User: The target is a protease from Shewanella colwelliana, or possibly one domain of it. The site is mostly strand residues, with some from helices and loops, and the binder is a nanobody.

Target sequence: MQRPTCQLAANSLGHLTFTLDNQTEQIWSLLTWQTPFDAWFSEFITIRHQQTNQKITYQGALAKRAAINADDYLTLPAHSRHVIQLDLSQVYNLSEGHYDVSLISLRLLPHNADLSQPSQEDNFIFVDCPSTQMNIVK

Starting nanobody: QVQLQESGGGLVQAGGSLRLSCAASGTIRSIRILGWYRQAPGKERELVAGISRRGYEIYADSVKSRFTISRDNAKNTVYLQMNSLKPEDTAVYYCAAMKAYTFEVDYWGQGTQVTVSS

Modelled complex:
Amino acid sequence: MQRPTCQLAANSLGHLTFTLDNQTEQIWSLLTWQTPFDAWFSEFITIRHQQTNQKITYQGALAKRAAINADDYLTLPAHSRHVIQLDLSQVYNLSEGHYDVSLISLRLLPHNADLSQPSQEDNFIFVDCPSTQMNIVK
Amino acid sequence: QVQLQESGGGLVQAGGSLRLSCAASGTIRSIRILGWYRQAPGKERELVAGISRRGYEIYADSVKSRFTISRDNAKNTVYLQMNSLKPEDTAVYYCAAMKAYTFEVDYWGQGTQVTVSS
């Protein structure tokens, strides 16, 4: 069945726009951990220099988490678009150059999942954003 | 404990623009999302757009690219810029406040009429 889709776009100042579209008839729940909605408490972005393939070091916080609970989910209503912009320069040292930017997989639960139950981790449906290019100009 | 006051509605021709405002007061620190719902005659109230203090934005597909939500945190006011209005956008628009990302509305405004003539 159709699932939510996501897109990334970056500008020359290191601003990354994350867009998550629920074009389906179903309500979905997104685990917010290790997503743009969790910035900057985890590393969920990989930035690589295109020419050297060097991974740029994440300099932000790395929170330790106990167990997932219902408050850690964001509801995605049917036919909705969700947008957040991040300033990557807050946690990455970016010189002028050309980079590939990617996110780790998003973890979603379909409608009717009981978010209070501890066994939900086995029910995640994964959504990958296509990577994007970022051309930093100073 | 949260009061929401809408303004900016009115009559506009198709293709035109309006800007709605909603000022929030009271115990607003518990509010994660301020936003807009609308209700056309004979239809259920539907989400239009929402915004958090940190700049997370949500839009219904029916209004994406035409409507933009924004927030002035110093004034505790959200704005809905509505461009390229269509007759099907005619509705009462309600400001809404939500304490959680479940989109269960905790507080409603009184509503403001938007009418788009053809």

How do they meet?

Model: Every structure and outcome here comes from computation, not from an assay. Numbering runs sequentially along each chain, without an antibody scheme.

In the binder's CDR2, Glu57 and Tyr59 form backbone hydrogen bonds with target Val83 and Arg81. Binder Tyr56 lies against target Phe37, Leu74 and His82, while Tyr101 and Phe103 in CDR3 cover target Leu74, Thr75 and Pro77.

User: With tryptophan in place of Tyr56 and asparagine in place of Phe103, does the binder hold on any differently?

Model: Yes, it is predicted to lose much of its hold. Tyr56 hydrogen-bonds to target His82 and Phe103 rests on target Thr75 and Pro77, but the mutant cannot be placed reliably. Extra bulk at 56 or the lost ring at 103 could be responsible.

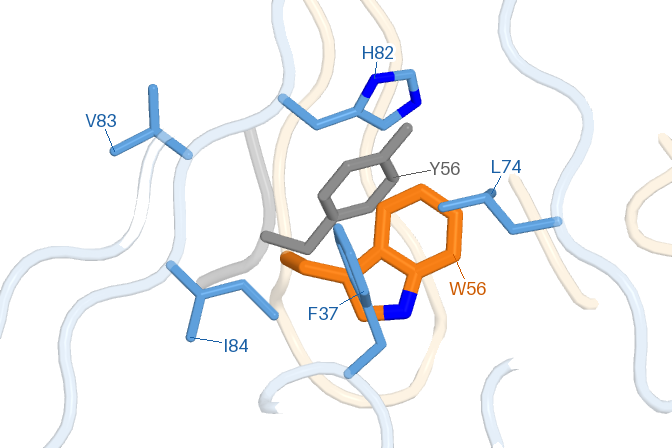
Tryptophan in place of Tyr56, with the old side chain gray, the new one orange, and target residues including Phe37, Leu74 and His82 blue. Dashes in these pictures mark polar contacts in a single prediction; the discussion ignores those that don't recur across predictions.

User: Is the mutant with tyrosine in place of Phe103 a stronger or weaker binder than the start?

Model: Much weaker, by prediction. It only adds a hydroxyl to the ring on target Thr75 and Pro77, yet no dependable complex emerges. Perhaps these surroundings cannot accommodate that group.

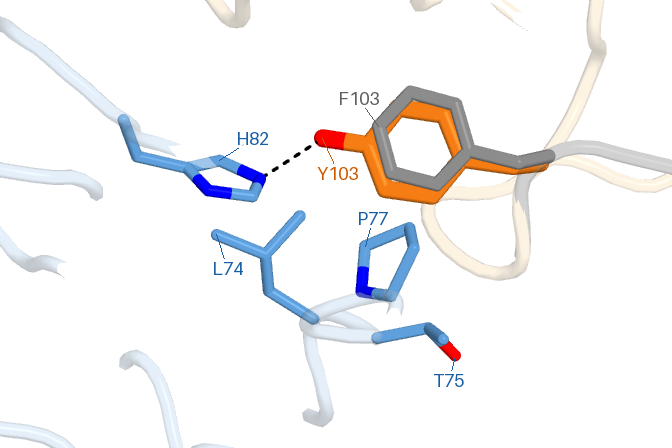
Tyrosine in place of Phe103, beside target Leu74, Thr75, Pro77 and His82.

User: Is lysine in place of Gly55 an upgrade?

Model: No, a large predicted downgrade. Gly55 only grazes target Val83 and Ile84, so lost contacts hardly explain why the mutant has no clear placement. The loop may need glycine's backbone freedom.

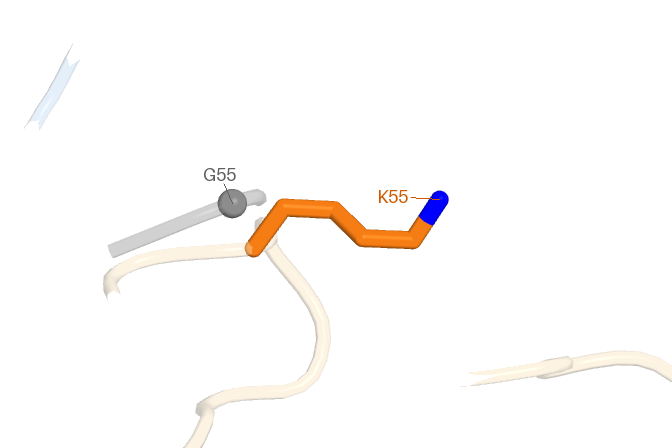
Lysine in place of Gly55, with no target residue near enough to draw.

User: How would binding shift with methionine in place of Tyr56 and leucine in place of Tyr101?

Model: It would probably strengthen, and this mutant becomes the baseline. Met56 gives up the hydrogen bond to target His82 but still touches it, Phe37 and Leu74. Leu101 keeps the contact with target Leu74 and the backbone bond to Thr75. Slimmer nonpolar side chains may fit better, though neither mutation can take the credit alone.

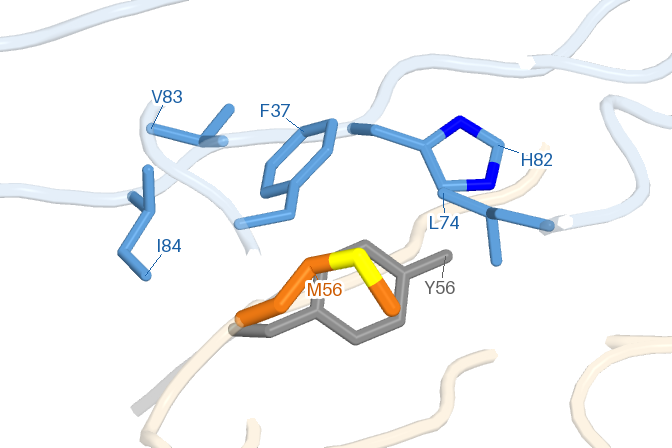
Methionine in place of Tyr56, near target Phe37, Leu74 and His82.

User: What is the expected outcome of serine in place of Arg54, relative to this baseline?

Model: Likely comparable, so Arg54 stays. Arginine makes a salt bridge with target Asp38, bonds to the Ala39 backbone and leans on Phe41, whereas serine merely brushes Phe37 and Ile84. Arginine's contacts apparently bring little net benefit.

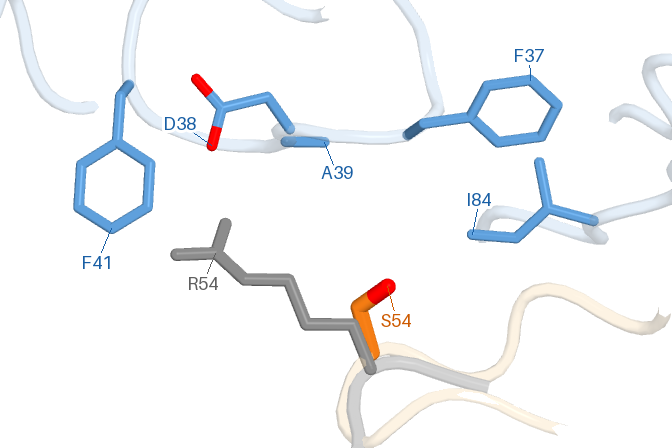
Serine in place of Arg54, near target Asp38, Ala39 and Phe41.

User: Does valine in place of Met56 change the binder's hold?

Model: Yes, its predicted hold drops sharply, leaving no trustworthy pose. Methionine reaches target Phe37, Leu74 and His82, a span that short, branched valine probably cannot cover.

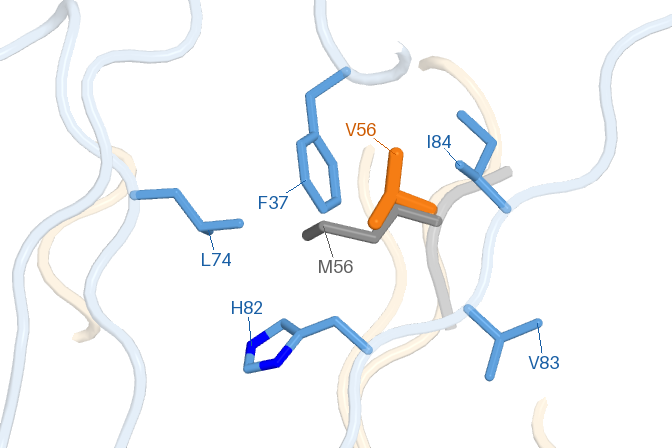
Valine in place of Met56, near target Phe37, Leu74 and His82.

User: Is binding stronger or weaker with histidine in place of Ile58 and alanine in place of Thr102?

Model: Far weaker, as computed. In the baseline, Ile58 sits against target His82 and Thr102 skims target Thr75; the mutant's placement is uncertain. A polar ring may suit position 58 poorly, but the two effects cannot be separated.

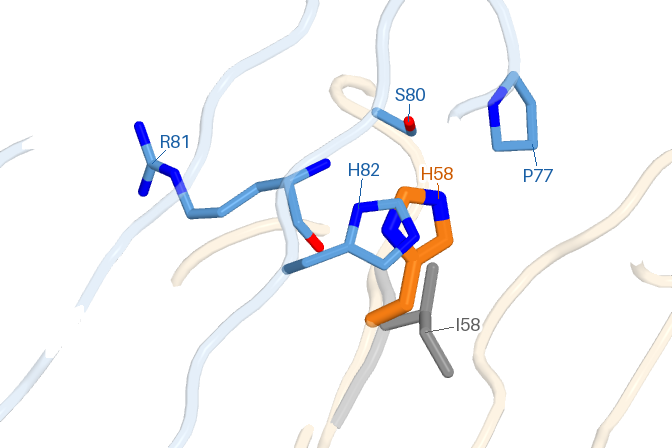
Histidine in place of Ile58, laid onto the earlier pose beside target Pro77, Ser80 and His82.

User: Is isoleucine in place of Phe103 an upgrade?

Model: No, a steep downgrade in the predictions. Phenylalanine covers target Thr75 and Pro77, while isoleucine yields no convincing complex. Being nonpolar seems insufficient, perhaps because a flat ring stacks better against proline.

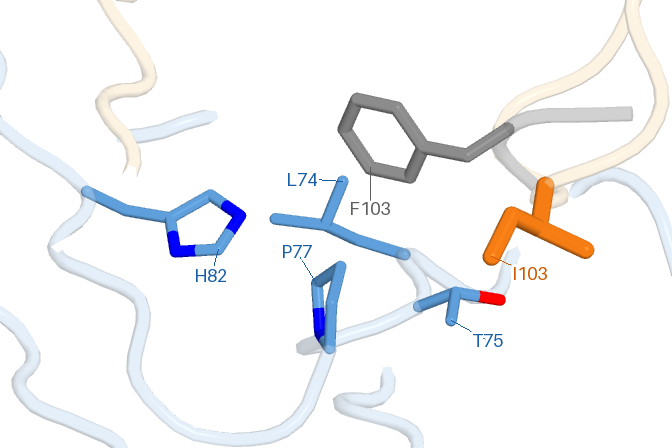
Isoleucine in place of Phe103, laid onto the earlier pose near target Thr75 and Pro77.

User: How would binding shift if the present baseline took on tyrosine in place of Phe103?

Model: It would probably strengthen greatly, and Tyr103 joins the baseline. The ring keeps target Thr75 and Pro77, adds Leu74 and His82, and hydrogen-bonds to His82.

The same mutation fares badly in the starting design, where Tyr56 already bonds to that histidine. Met56 plausibly leaves room for the new hydroxyl, although Leu101 also differs between the two backgrounds.

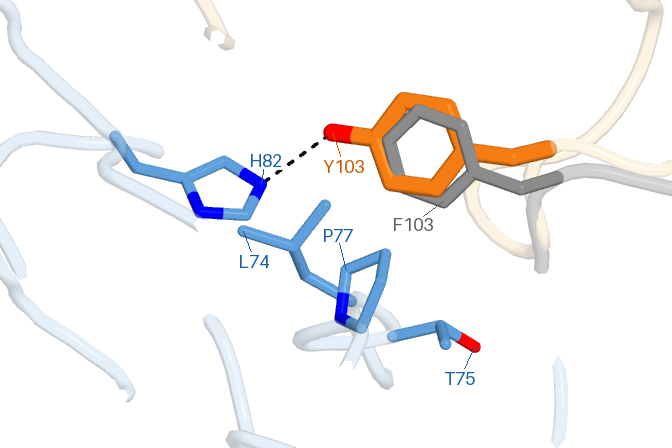
Tyrosine in place of Phe103, beside target Leu74, Thr75, Pro77 and His82.

User: What outcome is expected from valine in place of Ile58?

Model: Likely on par with the baseline, which keeps Ile58. One carbon shorter, valine loses target Pro77 and Ser80 but retains His82, suggesting that those outer contacts are dispensable.

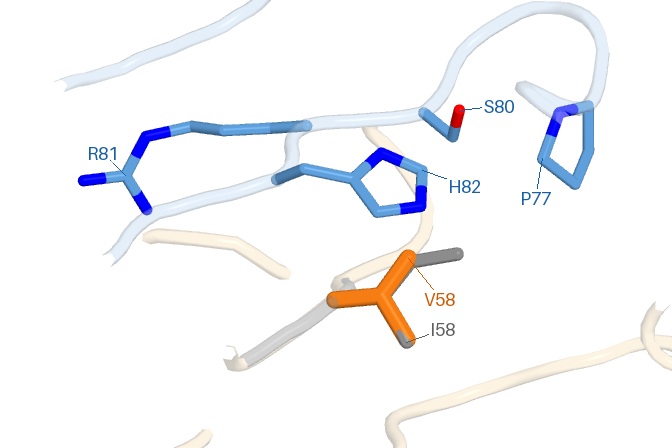
Valine in place of Ile58, near target Pro77, Ser80 and His82.

User: With tyrosine in place of Ile58 and phenylalanine in place of Leu101, does the binder hold on differently?

Model: Yes, its modelled hold loosens. Position 58 still meets target Pro77, Ser80 and His82, and position 101 keeps target Leu74 and the backbone bond to Thr75. These unchanged contacts do not explain the decline or show which ring causes it.

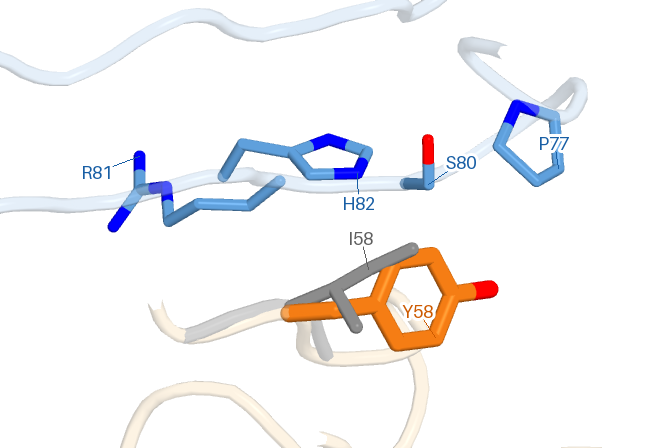
Tyrosine in place of Ile58, near target Pro77, Ser80 and His82.

User: Does valine in place of Arg54 make a stronger or weaker binder?

Model: Stronger, by prediction, so Val54 is carried forward. It trades the salt bridge with target Asp38 and contact with Phe41 for packing against Ala39. Elsewhere, binder Arg32 gains a hydrogen bond to the target Asp71 backbone and binder Glu57 settles against target Val83, though binder Asp61 nears the like-charged target Asp21. Since serine brings no gain, a compact nonpolar group may be what helps.

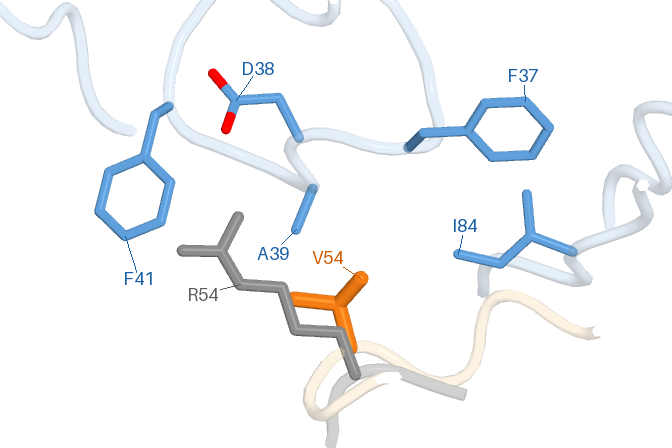
Valine in place of Arg54, near target Asp38, Ala39 and Phe41.

User: Is tryptophan in place of Glu57 an upgrade?

Model: No, a predicted downgrade. It keeps the backbone bond and packing with target Val83 and adds Ile84 and Gln85. However, binder Val54 loses target Ala39, and binder Ile58 loses target Pro77 and Ser80. The large ring may win its contacts by unsettling the rest of the loop.

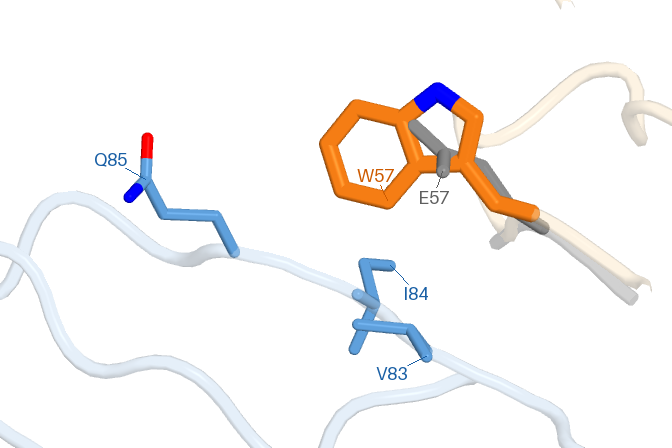
Tryptophan in place of Glu57, beside target Val83, Ile84 and Gln85.

User: How would binding shift with serine in place of Met56?

Model: It would likely weaken severely. Serine keeps target Phe37 but loses Leu74 and His82, and the binder shifts, with Glu57 and Asp61 no longer resting on target Val83 and Ser80. As with valine, the side chain seems too short for this patch.

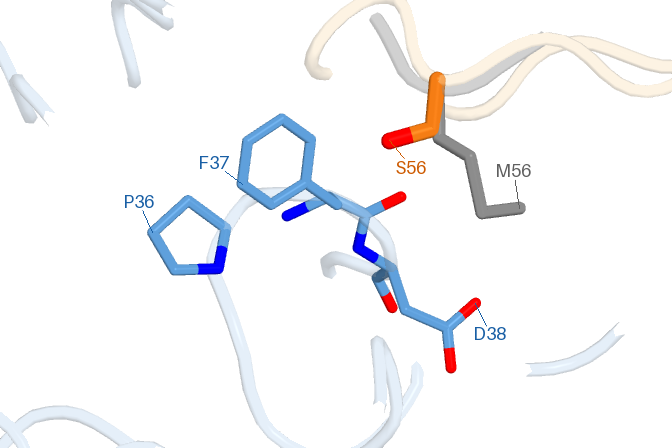
Serine in place of Met56, with the old binder laid onto the new pose near target Pro36, Phe37 and Asp38.

User: What is expected of phenylalanine in place of Tyr103, relative to the baseline?

Model: Binding is likely impaired. The ring still covers target Thr75 and Pro77, but loses Leu74 and His82, hydrogen bond included. Binder Glu57 and Asp61 also lose some packing. This reversal supports a useful role for the hydroxyl in this background.

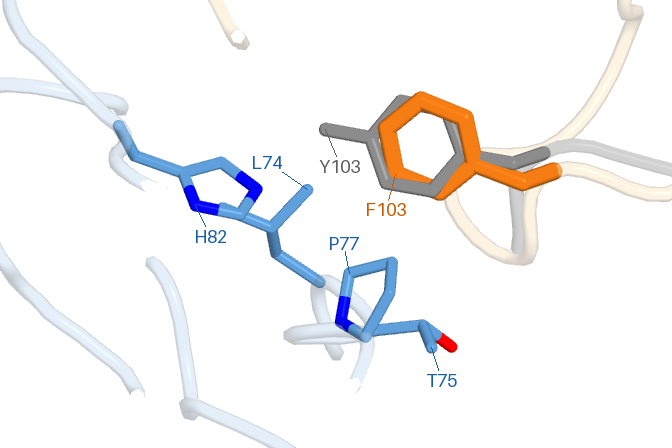
Phenylalanine in place of Tyr103, beside target Leu74, Thr75, Pro77 and His82.

User: Does the hold change with glutamate in place of Gly55 and arginine in place of Tyr103?

Model: Yes, it is computed to fall off badly, with no reliable pose. The mutant replaces both the glycine grazing target Val83 and Ile84 and the tyrosine bonded to target His82. Either charged replacement could do the damage.

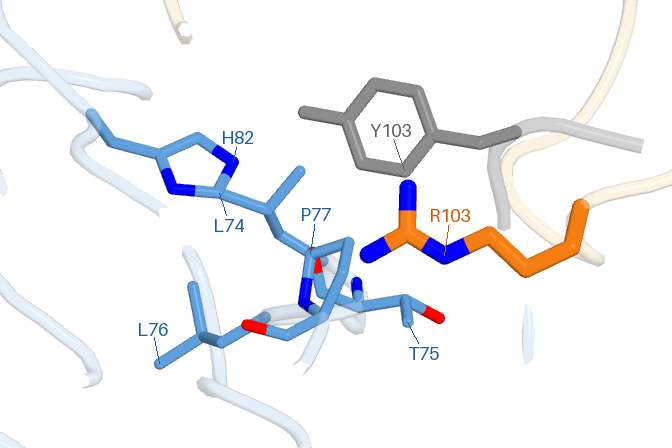
Arginine in place of Tyr103, laid onto the earlier pose near target Leu74, Thr75, Pro77 and His82.

User: Is the mutant with serine in place of Tyr59 stronger or weaker?

Model: Weaker, as modelled. The backbone bond to target Arg81 survives, but the ring's contact with Val83 goes, as does some packing by binder Val54, Glu57 and Asp61. Tyrosine may help seat this whole stretch.

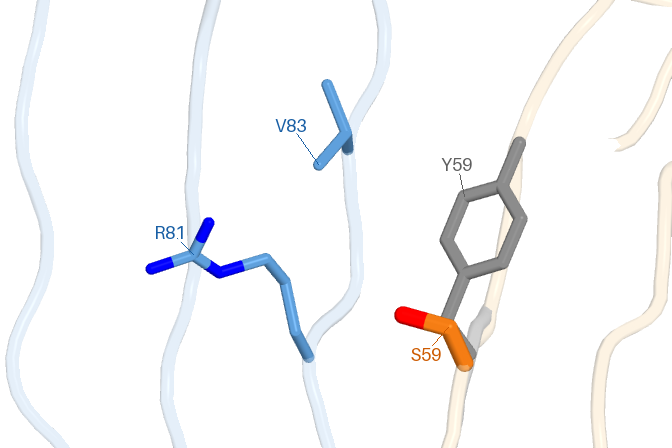
Serine in place of Tyr59, beside target Arg81 and Val83.

User: Is arginine in place of Tyr103 an upgrade on its own?

Model: No, a large predicted downgrade, even with Gly55 intact. Tyrosine fits against target Leu74, Thr75, Pro77 and His82, whereas this mutant has no credible placement. A flexible, charged chain is probably a poor substitute for the ring.

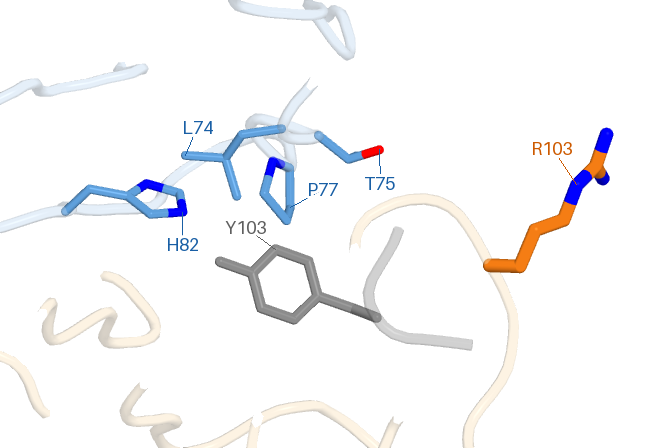
Arginine in place of Tyr103, laid onto the earlier pose beside target Leu74, Thr75, Pro77 and His82.

User: Which design is best overall?

Model: The one carrying Val54, Met56, Leu101 and Tyr103, which is predicted to bind far better than the start.

Its sequence: QVQLQESGGGLVQAGGSLRLSCAASGTIRSIRILGWYRQAPGKERELVAGISRVGMEIYADSVKSRFTISRDNAKNTVYLQMNSLKPEDTAVYYCAAMKALTYEVDYWGQGTQVTVSS

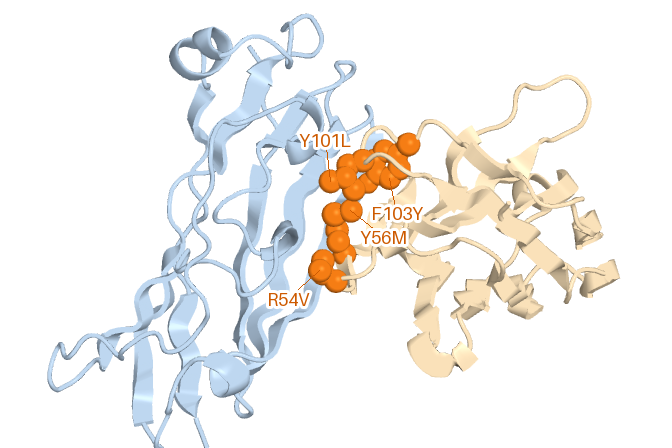
The final complex, with the target pale blue, the binder pale orange and side chains that differ from the start as orange spheres.

User: What does this target want from a binder?

Model: The predictions favor backbone hydrogen bonds from binder positions 57, 59, 61 and 101, combined with close packing around target Leu74 and His82. That packing is best served by long, nonpolar methionine at 56 and tyrosine at 103, whose advantage appears with Met56 and Leu101 present. Around them, the predictions favor compact, nonpolar valine at 54, glycine at 55, isoleucine or valine at 58, and tyrosine's ring at 59.

They disfavor short side chains at 56, isoleucine or arginine at 103, lysine at 55, tryptophan at 57, serine at 59, and rings at 58 and 101 together. They also argue against adding Tyr103 while Tyr56 and Tyr101 remain, so each side chain is best chosen with its neighbors in mind.